# Substitutions in a nanobody against an archaeal PUA domain-containing protein

The target was a PUA domain-containing protein from a Candidatus Bathyarchaeota archaeon, or possibly one domain of it.

Target sequence: MTKISKRHFLKGKETQKLMDEISKNTKIQMRNILGRKPKIELINFDETRIFIVESKALFAFYKKSWIPTLIFEEALNLMPKIIVDMGAVPHVCNGADIMAPGIVEVEGKFQEGDLVTILDEKYKKSIAVGVALKGSEEIVRTKRGKVVKNIHFVGDKLWKFIKSLR

Starting nanobody, numbered sequentially and not by an antibody scheme: EVQLVESGGGLVQPGGSLRLSCAASDYANRIFLIGWYRQAPGKGREFVAAILVGGVTFYADSVKGRFTISRDNSKNTVYLQMNSLRAEDTAVYYCAAETFRSSGGDYWGQGTQVTVSS

Structure prediction before any mutation:
């Protein structure tokens, strides 16, 4: 069973450093979404750092990556998107990396190492956040192999924790 | 708007079984997943199990092997079969639905009490 080891509110300086770090890693100006002085609570959860904004776990440092969580819809909507066929959805939601044959559409521009959100083809639901292994122009020409490393997905430990906080 | 109605709670002896039901309203085709959560007195809410559209299931470690979640799409109903019940399973059980466009959060039922006591 996973246990919370530390929980506290960030001080103003820590908050600004976090906002800068998340903005850099997502390439999104988080202050435009959350305001300039949000109250942020940090929860340590195993080796994961989870950041609570107004009772919602919107950010995490998870699997060595700074990411928005799957409940931070405003950030996810601004991220580049990899749309996968419906057959890929169960595999993605079981932790599988995204393979080129499963991709039906790529939206937005990104480079290798950038964060992307993974959407289902039918309803465009964000089901995962991953790290691109190829840039947006290269990925559309790729016919096989792994193209996105799956970091955070519906059903993972982080997702289960987030859903319990609601 | 999705409405959820839980049923099937009650009092049961340790080692016994219960089957919970979560019936969804006419908007069930817009549901991405339905999950079960529980809250014991004096404790925080805990994830129990969930089932996605398409049938993929997830379980908390504490219930794996004892609980089974399933869905009958023709009745817009999700079931939680709870076997080998223990005192620590005593809680109010809630079902919650996440739709494909859940920008405002999940839809929650009112809860059903499960009490495991000799």
């Amino acid at each position: 069973m996973t246990k919370i080891s530390k929980r506290h509110f960030l001080k103003g300086k820590e908050t600004q450093k976090l906002m800068d770090e998340i903005s850099k890693n997502t390439k999104i100006q988080m202050r435009n979404i959350l305001g300039r002085k949000p109250k942020i609570e940090l929860i340590n959860f195993d080796e994961t750092r989870i950041f609570i904004v107004e009772s919602k776990a919107l950010f995490a440092f998870y699997k060595k990556s700074w990411i928005p969580t799957l409940i931070f819809e405003e950030a996810l909507n601004l991220m580049p998107k990899i749309i996968v066929d419906m057959g890929a959805v169960p595999h993605v939601c079981n932790g599988a990396d995204i393979m080129a044959p499963g991709i039906v559409e790529v939206e937005g521009k990104f480079q290798e190492g950038d964060l992307v959100t993974i959407l289902d083809e039918k309803y465009k639901k964000s089901i995962a956040v991953g790290v691109a292994l190829k840039g947006s122009e290269e990925i559309v020409r790729t016919k096989r192999g792994k193209v996105v490393k799956n970091i955070h997905f519906v059903g993972d430990k982080l997702w289960k924790f987030i859903k319990s906080l609601r | 708007e999705v409405q959820l109605v839980e049923s099937g709670g009650g009092l049961v002896q340790p080692g016994g079984s219960l089957r919970l039901s979560c019936a969804a309203s006419d908007y069930a085709n817009r549901i991405f997943l339905i999950g079960w959560y529980r809250q014991a007195p004096g404790k925080g809410r805990e994830f129990v199990a969930a089932i996605l559209v398409g049938g993929v299931t997830f379980y908390a470690d504490s219930v794996k092997g004892r609980f089974t979640i399933s869905r009958d799409n023709s009745k817009n109903t999700v079931y939680l079969q709870m076997n080998s019940l223990r005192a620590e399973d005593t809680a109010v059980y809630y079902c919650a639905a996440e739709t494909f466009r859940s920008s405002g959060g999940d839809y929650w039922g009112q809860g059903t009490q499960v009490t495991v006591s000799s």

All structures and effects on binding were computed rather than measured, and may be mistaken.

## Alanine 50 to valine

Changing alanine 50 to valine in the binder's CDR2 loop greatly reduced predicted binding. Alanine had only grazed target Trp159, whereas valine packed against it, and binder Phe58 lost target Val154 while gaining Lys160. The branched side chain may have crowded a tight space. The starting design remained the parent sequence.

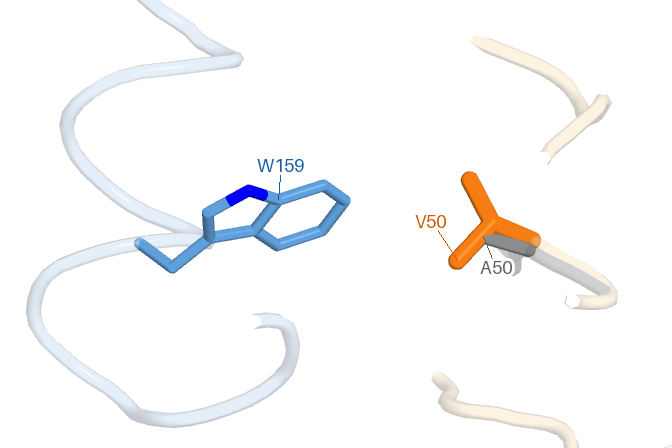
Alanine 50 to valine beside target Trp159, with the old side chain gray, the new one orange and the target blue. Throughout, dashed lines are the polar contacts of just the one model drawn; only those that persist from model to model count as bonds in the text.

## Phenylalanine 58 to asparagine

Predicted binding was essentially unchanged by substituting phenylalanine 58 to asparagine in CDR2. The ring had rested on target Cys93, Val154 and Gly155, while asparagine lay against Gly155 and Lys160. An aromatic group therefore seemed dispensable here, but the substitution was not kept.

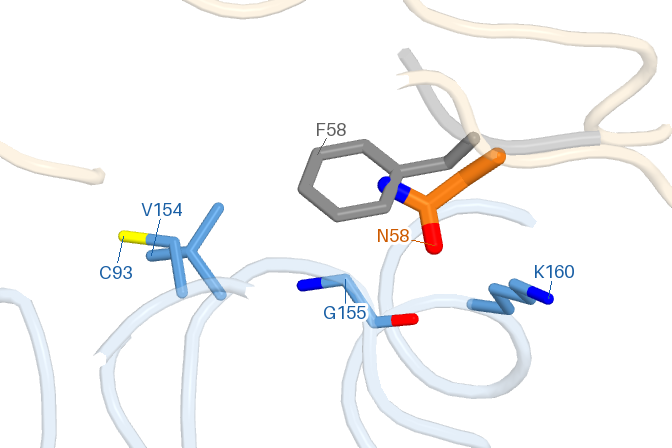
Phenylalanine 58 to asparagine, with target Cys93, Val154, Gly155 and Lys160.

## Phenylalanine 100 to tyrosine

A design changing phenylalanine 100 to tyrosine in CDR3 was about as likely to bind, by the model. Tyrosine stayed against target Tyr123 but lost the contact with Lys125, and its added hydroxyl brought no evident benefit. The parent sequence was retained.

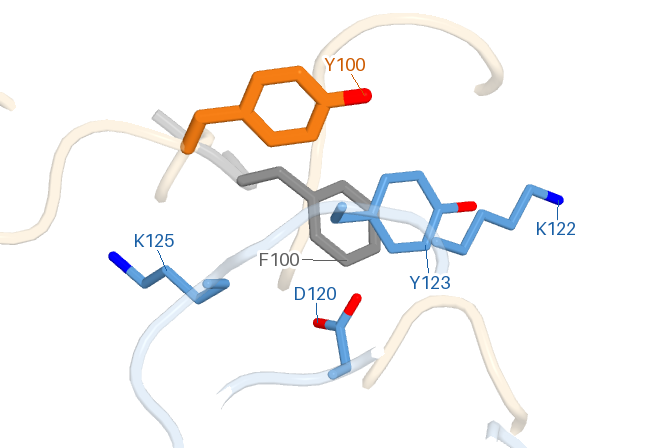
Phenylalanine 100 to tyrosine, with target Asp120, Lys122, Tyr123 and Lys125.

## Phenylalanine 58 to valine

With phenylalanine 58 changed to valine, the nanobody was predicted to bind more tightly. Valine gave up target Cys93 and Val154 and sat against Gly155 and Lys160, while binder Phe100 gained target Asp120. Asparagine had reached the same partners without benefit, so the difference may lie in valine's nonpolar surface or its preference for an extended backbone. This design became the parent sequence.

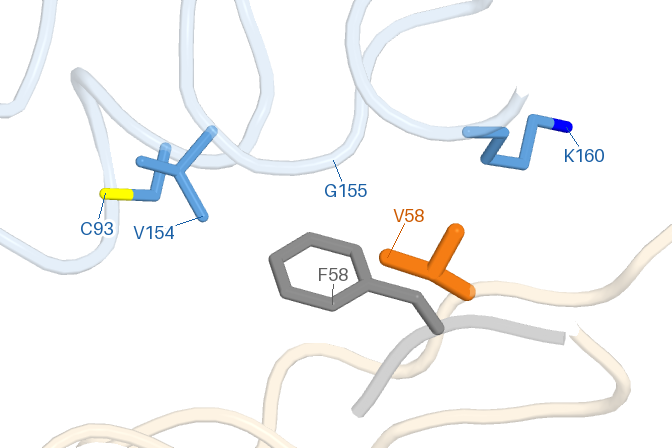
Phenylalanine 58 to valine, with target Cys93, Val154, Gly155 and Lys160.

## Valine 56 to alanine and valine 58 to leucine

Combining valine 56 to alanine with valine 58 to leucine gave a design expected to be a much weaker binder. In CDR2, Ala56 no longer reached target Pro90, and Leu58 kept target Gly155 but lost Lys160. The hydrogen bond from binder Ser103 to target Glu73 also disappeared. Either substitution could have been responsible, and both were discarded.

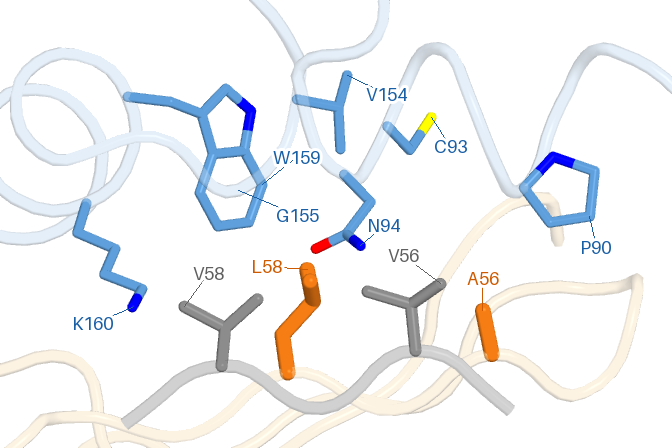
Valine 56 to alanine and valine 58 to leucine, with target residues including Pro90, Gly155 and Lys160.

## Glycine 54 to serine

Substituting glycine 54 to serine in CDR2 left predicted binding about the same. Glycine had brushed target Pro90, and serine made similarly faint contact with Met86 and Val89. Elsewhere, gains and losses may have offset each other: binder Val53 met target Tyr123, for example, while binder Leu52 left target Cys93. The parent sequence kept glycine.

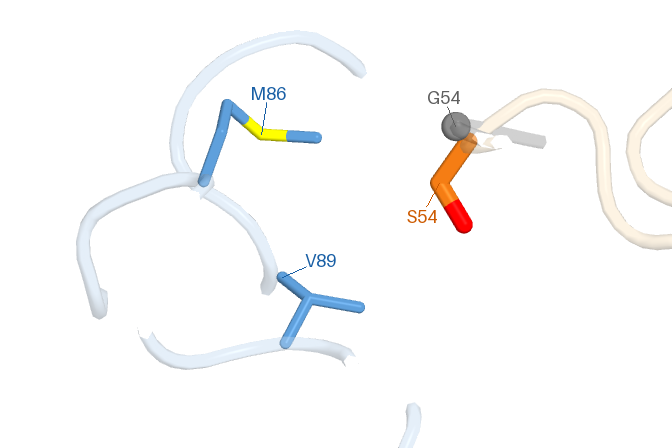
Glycine 54 to serine near target Met86 and Val89, with the old binder overlaid on the new pose.

## Glycine 54 to proline

Glycine 54 to proline made little difference to predicted binding. Proline found no lasting partner on the target, and binder Phe32 shifted from target Val154 to Tyr123. The loop apparently tolerated a more rigid residue without profiting from it, and proline was not adopted.

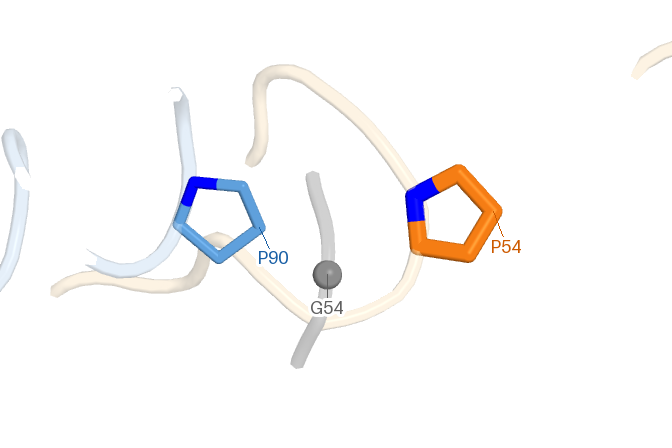
Glycine 54 to proline, with target Pro90.

## Phenylalanine 32 to tryptophan and glycine 104 to leucine

Together, phenylalanine 32 to tryptophan in CDR1 and glycine 104 to leucine in CDR3 improved predicted binding. Phe32 had lain against target Lys125, Ile127 and Val154, and tryptophan kept Lys125 and Val154. Gly104 had skimmed target Glu73, whereas leucine had no consistent contact.

The nanobody also shifted on the target. Binder Tyr37 gained a hydrogen bond to target Arg166, binder Glu98 traded a salt bridge with target Lys125 for one with Arg166, and binder Val53 met target Tyr123. The benefit may have come from this repositioning, but could not be assigned to either substitution alone. Both entered the parent sequence.

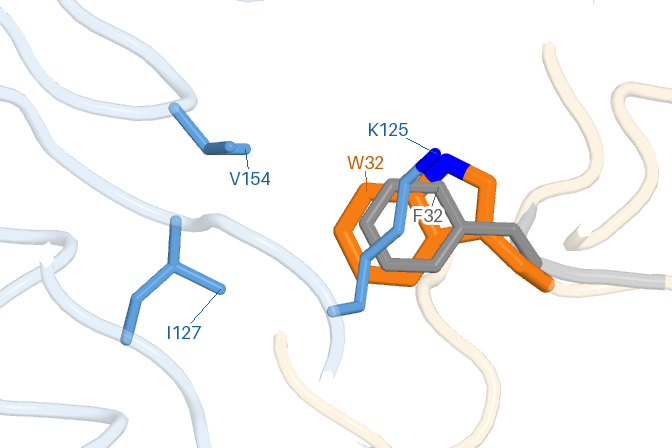
Phenylalanine 32 to tryptophan near target Lys125, Ile127 and Val154, with the old binder overlaid on the new pose.

## Leucine 52 to serine

The substitution of leucine 52 to serine in CDR2 made the nanobody far less likely to bind, by the model. Leucine had packed against target Val154, but the small, polar serine held no stable contact. Binder Val56 also lost target Pro90, and binder Tyr37 lost its hydrogen bond to target Arg166. Leucine's hydrophobic bulk probably helped seat the loop, and it was retained.

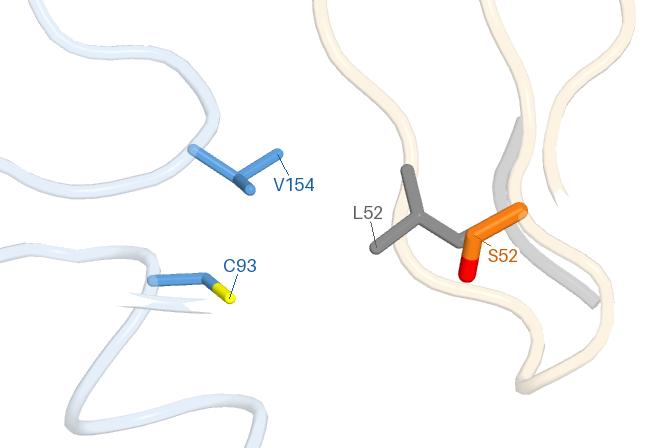
Leucine 52 to serine, with target Cys93 and Val154.

## Leucine 33 to valine and phenylalanine 100 to tryptophan

A design carrying leucine 33 to valine in CDR1 and phenylalanine 100 to tryptophan in CDR3 was predicted to bind more weakly. The positions kept their respective target partners, Trp159 and Tyr123. Despite some new packing elsewhere, hydrogen bonds to target Arg166 and Glu73 were lost, as was the contact of binder Phe47 with target Lys163. Either change in size might have disturbed the wider fit, and neither was kept.

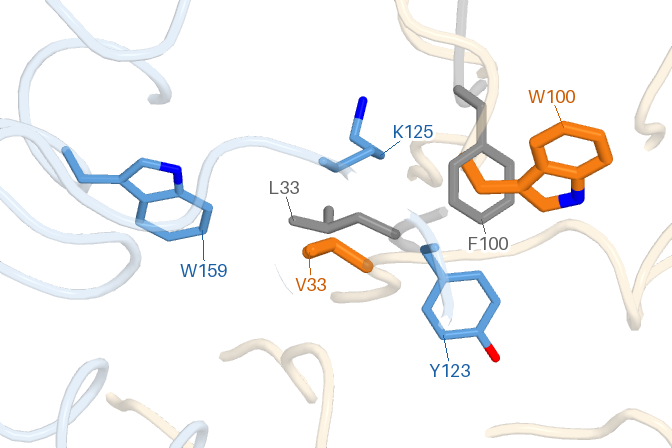
Leucine 33 to valine and phenylalanine 100 to tryptophan, with target Tyr123, Lys125 and Trp159.

## Glycine 105 to valine

Predicted binding held steady when glycine 105 was changed to valine in CDR3. Neither residue engaged the target consistently. Nearby, binder Ser102 moved its backbone hydrogen bond from target Glu73 to Lys125, and binder Ser103 reached target Leu70 and Ile71, but polar contacts with target Arg166 were lost. The exchange appeared to be even, and the parent sequence stood.

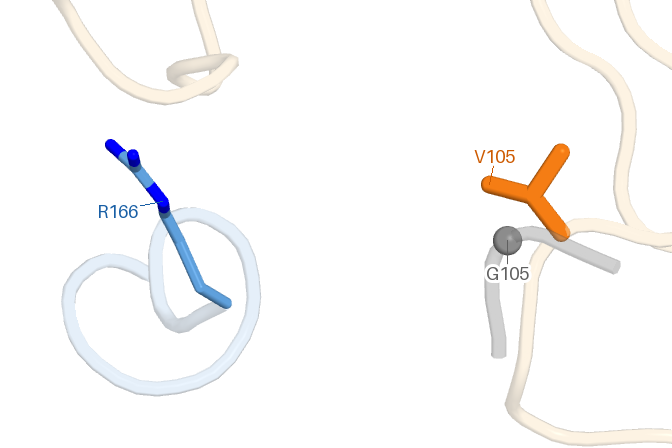
Glycine 105 to valine, with target Arg166.

## Glycine 54 to aspartate and arginine 101 to asparagine

Pairing glycine 54 to aspartate with arginine 101 to asparagine produced a design expected to bind about as well as the parent sequence. Asp54 only brushed target Met86, Val89 and Tyr123, while Asn101 in CDR3 lost arginine's marginal contact with target Glu73. Such light contacts may explain why the change in charge mattered little. The pair was not carried forward.

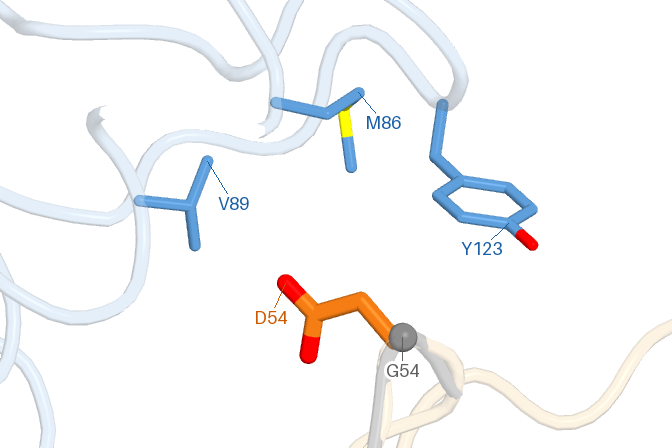
Glycine 54 to aspartate, with target Met86, Val89 and Tyr123.

## Alanine 50 to serine and valine 53 to isoleucine

Predicted binding was reduced by alanine 50 to serine combined with valine 53 to isoleucine, both in CDR2. Residue 50 still grazed target Trp159, and residue 53 still rested on target Tyr123, so the contacts did not explain the result. Both substitutions were dropped.

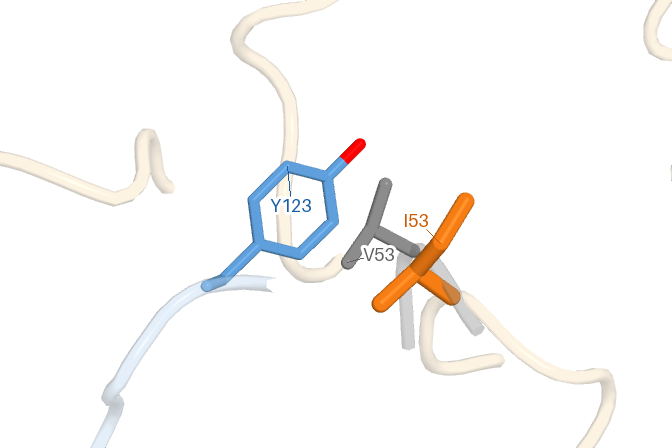
Valine 53 to isoleucine, with target Tyr123.

## Glycine 54 to isoleucine

After the substitution of glycine 54 to isoleucine, the nanobody was expected to be a stronger binder. Glycine had scarcely reached target Tyr123, whereas isoleucine packed against Met86, Val89, Asp120 and Tyr123, although binder Val56 lost target Pro90. The larger hydrophobic side chain probably filled a mostly nonpolar patch that serine, proline and aspartate had at most brushed. This design became the parent sequence.

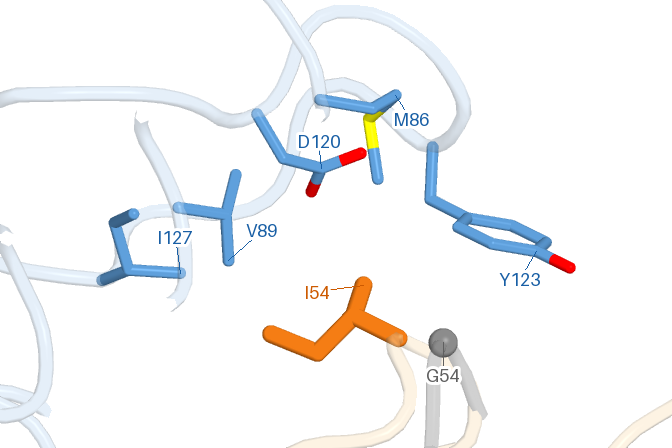
Glycine 54 to isoleucine, with target Met86, Val89, Asp120, Tyr123 and Ile127.

## Glutamate 98 to asparagine

Changing glutamate 98 to asparagine in CDR3 sharply reduced predicted binding. Glutamate had formed a salt bridge with target Lys163, which the shorter, neutral asparagine hardly reached. Binder Ile54 also lost target Asp120. Loss of the charge pair was the likeliest cause, and glutamate stayed.

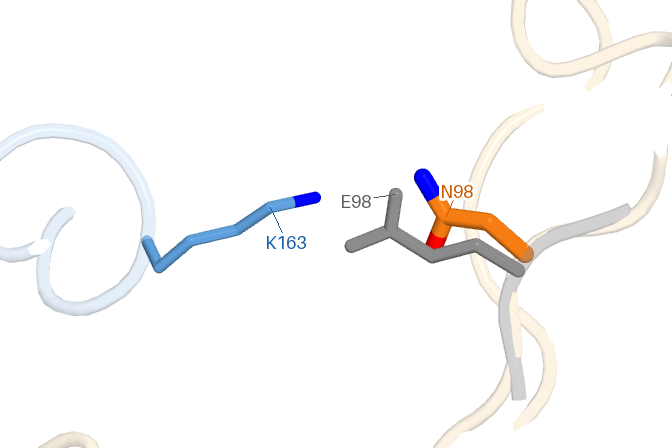
Glutamate 98 to asparagine, with target Lys163.

## Serine 103 to isoleucine

By the model, serine 103 to isoleucine in CDR3 left the nanobody about equally likely to bind. Serine had lightly touched target Lys56 and Glu73, and isoleucine only skimmed Lys56. Added hydrophobic bulk seemingly found little to pack against at this charged edge, and the substitution was set aside.

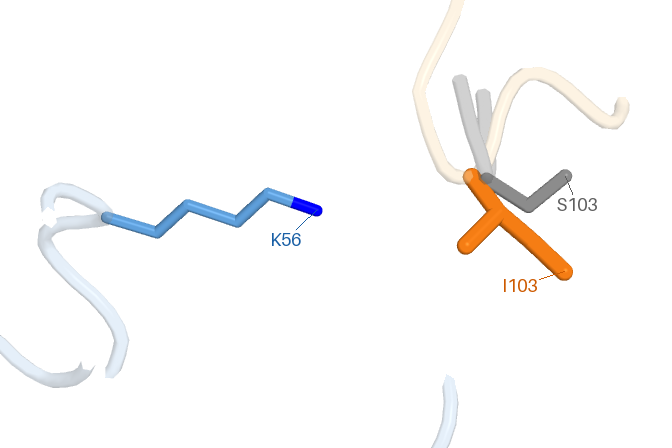
Serine 103 to isoleucine, with target Lys56.

## Leucine 52 to glutamate and phenylalanine 100 to tryptophan

With leucine 52 changed to glutamate and phenylalanine 100 to tryptophan, the design was predicted to bind far more weakly. Glu52 lost target Val154 and only grazed Val89, while Trp100 left target Tyr123 for a faint contact with Lys125. Binder Trp32 and Ile54 lost target Ile127 and Tyr123, respectively. The result fitted a need for a nonpolar residue at position 52, although tryptophan may have contributed. Neither substitution was kept.

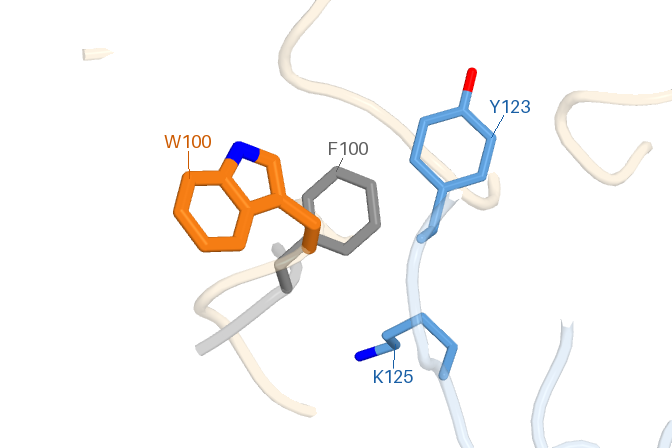
Phenylalanine 100 to tryptophan, with target Tyr123 and Lys125.

## The final design and the target's preferences

The best design carried phenylalanine 32 to tryptophan, glycine 54 to isoleucine, phenylalanine 58 to valine and glycine 104 to leucine. By the model, it was far more likely to bind than the starting nanobody, and its interface was predicted with confidence.

Final sequence: EVQLVESGGGLVQPGGSLRLSCAASDYANRIWLIGWYRQAPGKGREFVAAILVIGVTVYADSVKGRFTISRDNSKNTVYLQMNSLRAEDTAVYYCAAETFRSSLGDYWGQGTQVTVSS

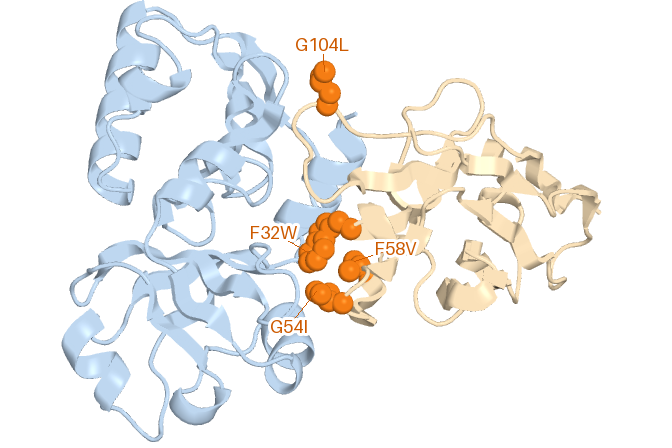
The final complex, with the target pale blue, the binder pale orange and the side chains that differ from the start as orange spheres.

The predictions favored aliphatic side chains in the binder's CDR2: leucine at 52 against target Val154, isoleucine at 54 against target Met86, Val89, Asp120 and Tyr123, and a compact valine at 58 against target Gly155, Trp159 and Lys160. They also favored glutamate at binder position 98, paired with target Lys163.

Around these positions, binder Leu33 and framework Phe47 covered target Trp159, binder Phe100 rested on target Tyr123, and framework Asp61 formed a salt bridge with target Lys160, although the framework was never varied. Binder Trp32 lay on target Lys125 and Ile127, but was tested only together with Leu104.

The predictions argued against a polar residue at binder position 52, loss of the charge at 98 and enlargement of Ala50 to valine. Tryptophan at 100 was also suspect, though never tried alone. Hydrophobic bulk added at 103 or 105 brought no predicted gain, so it appeared best placed where the target offered a nonpolar surface within reach.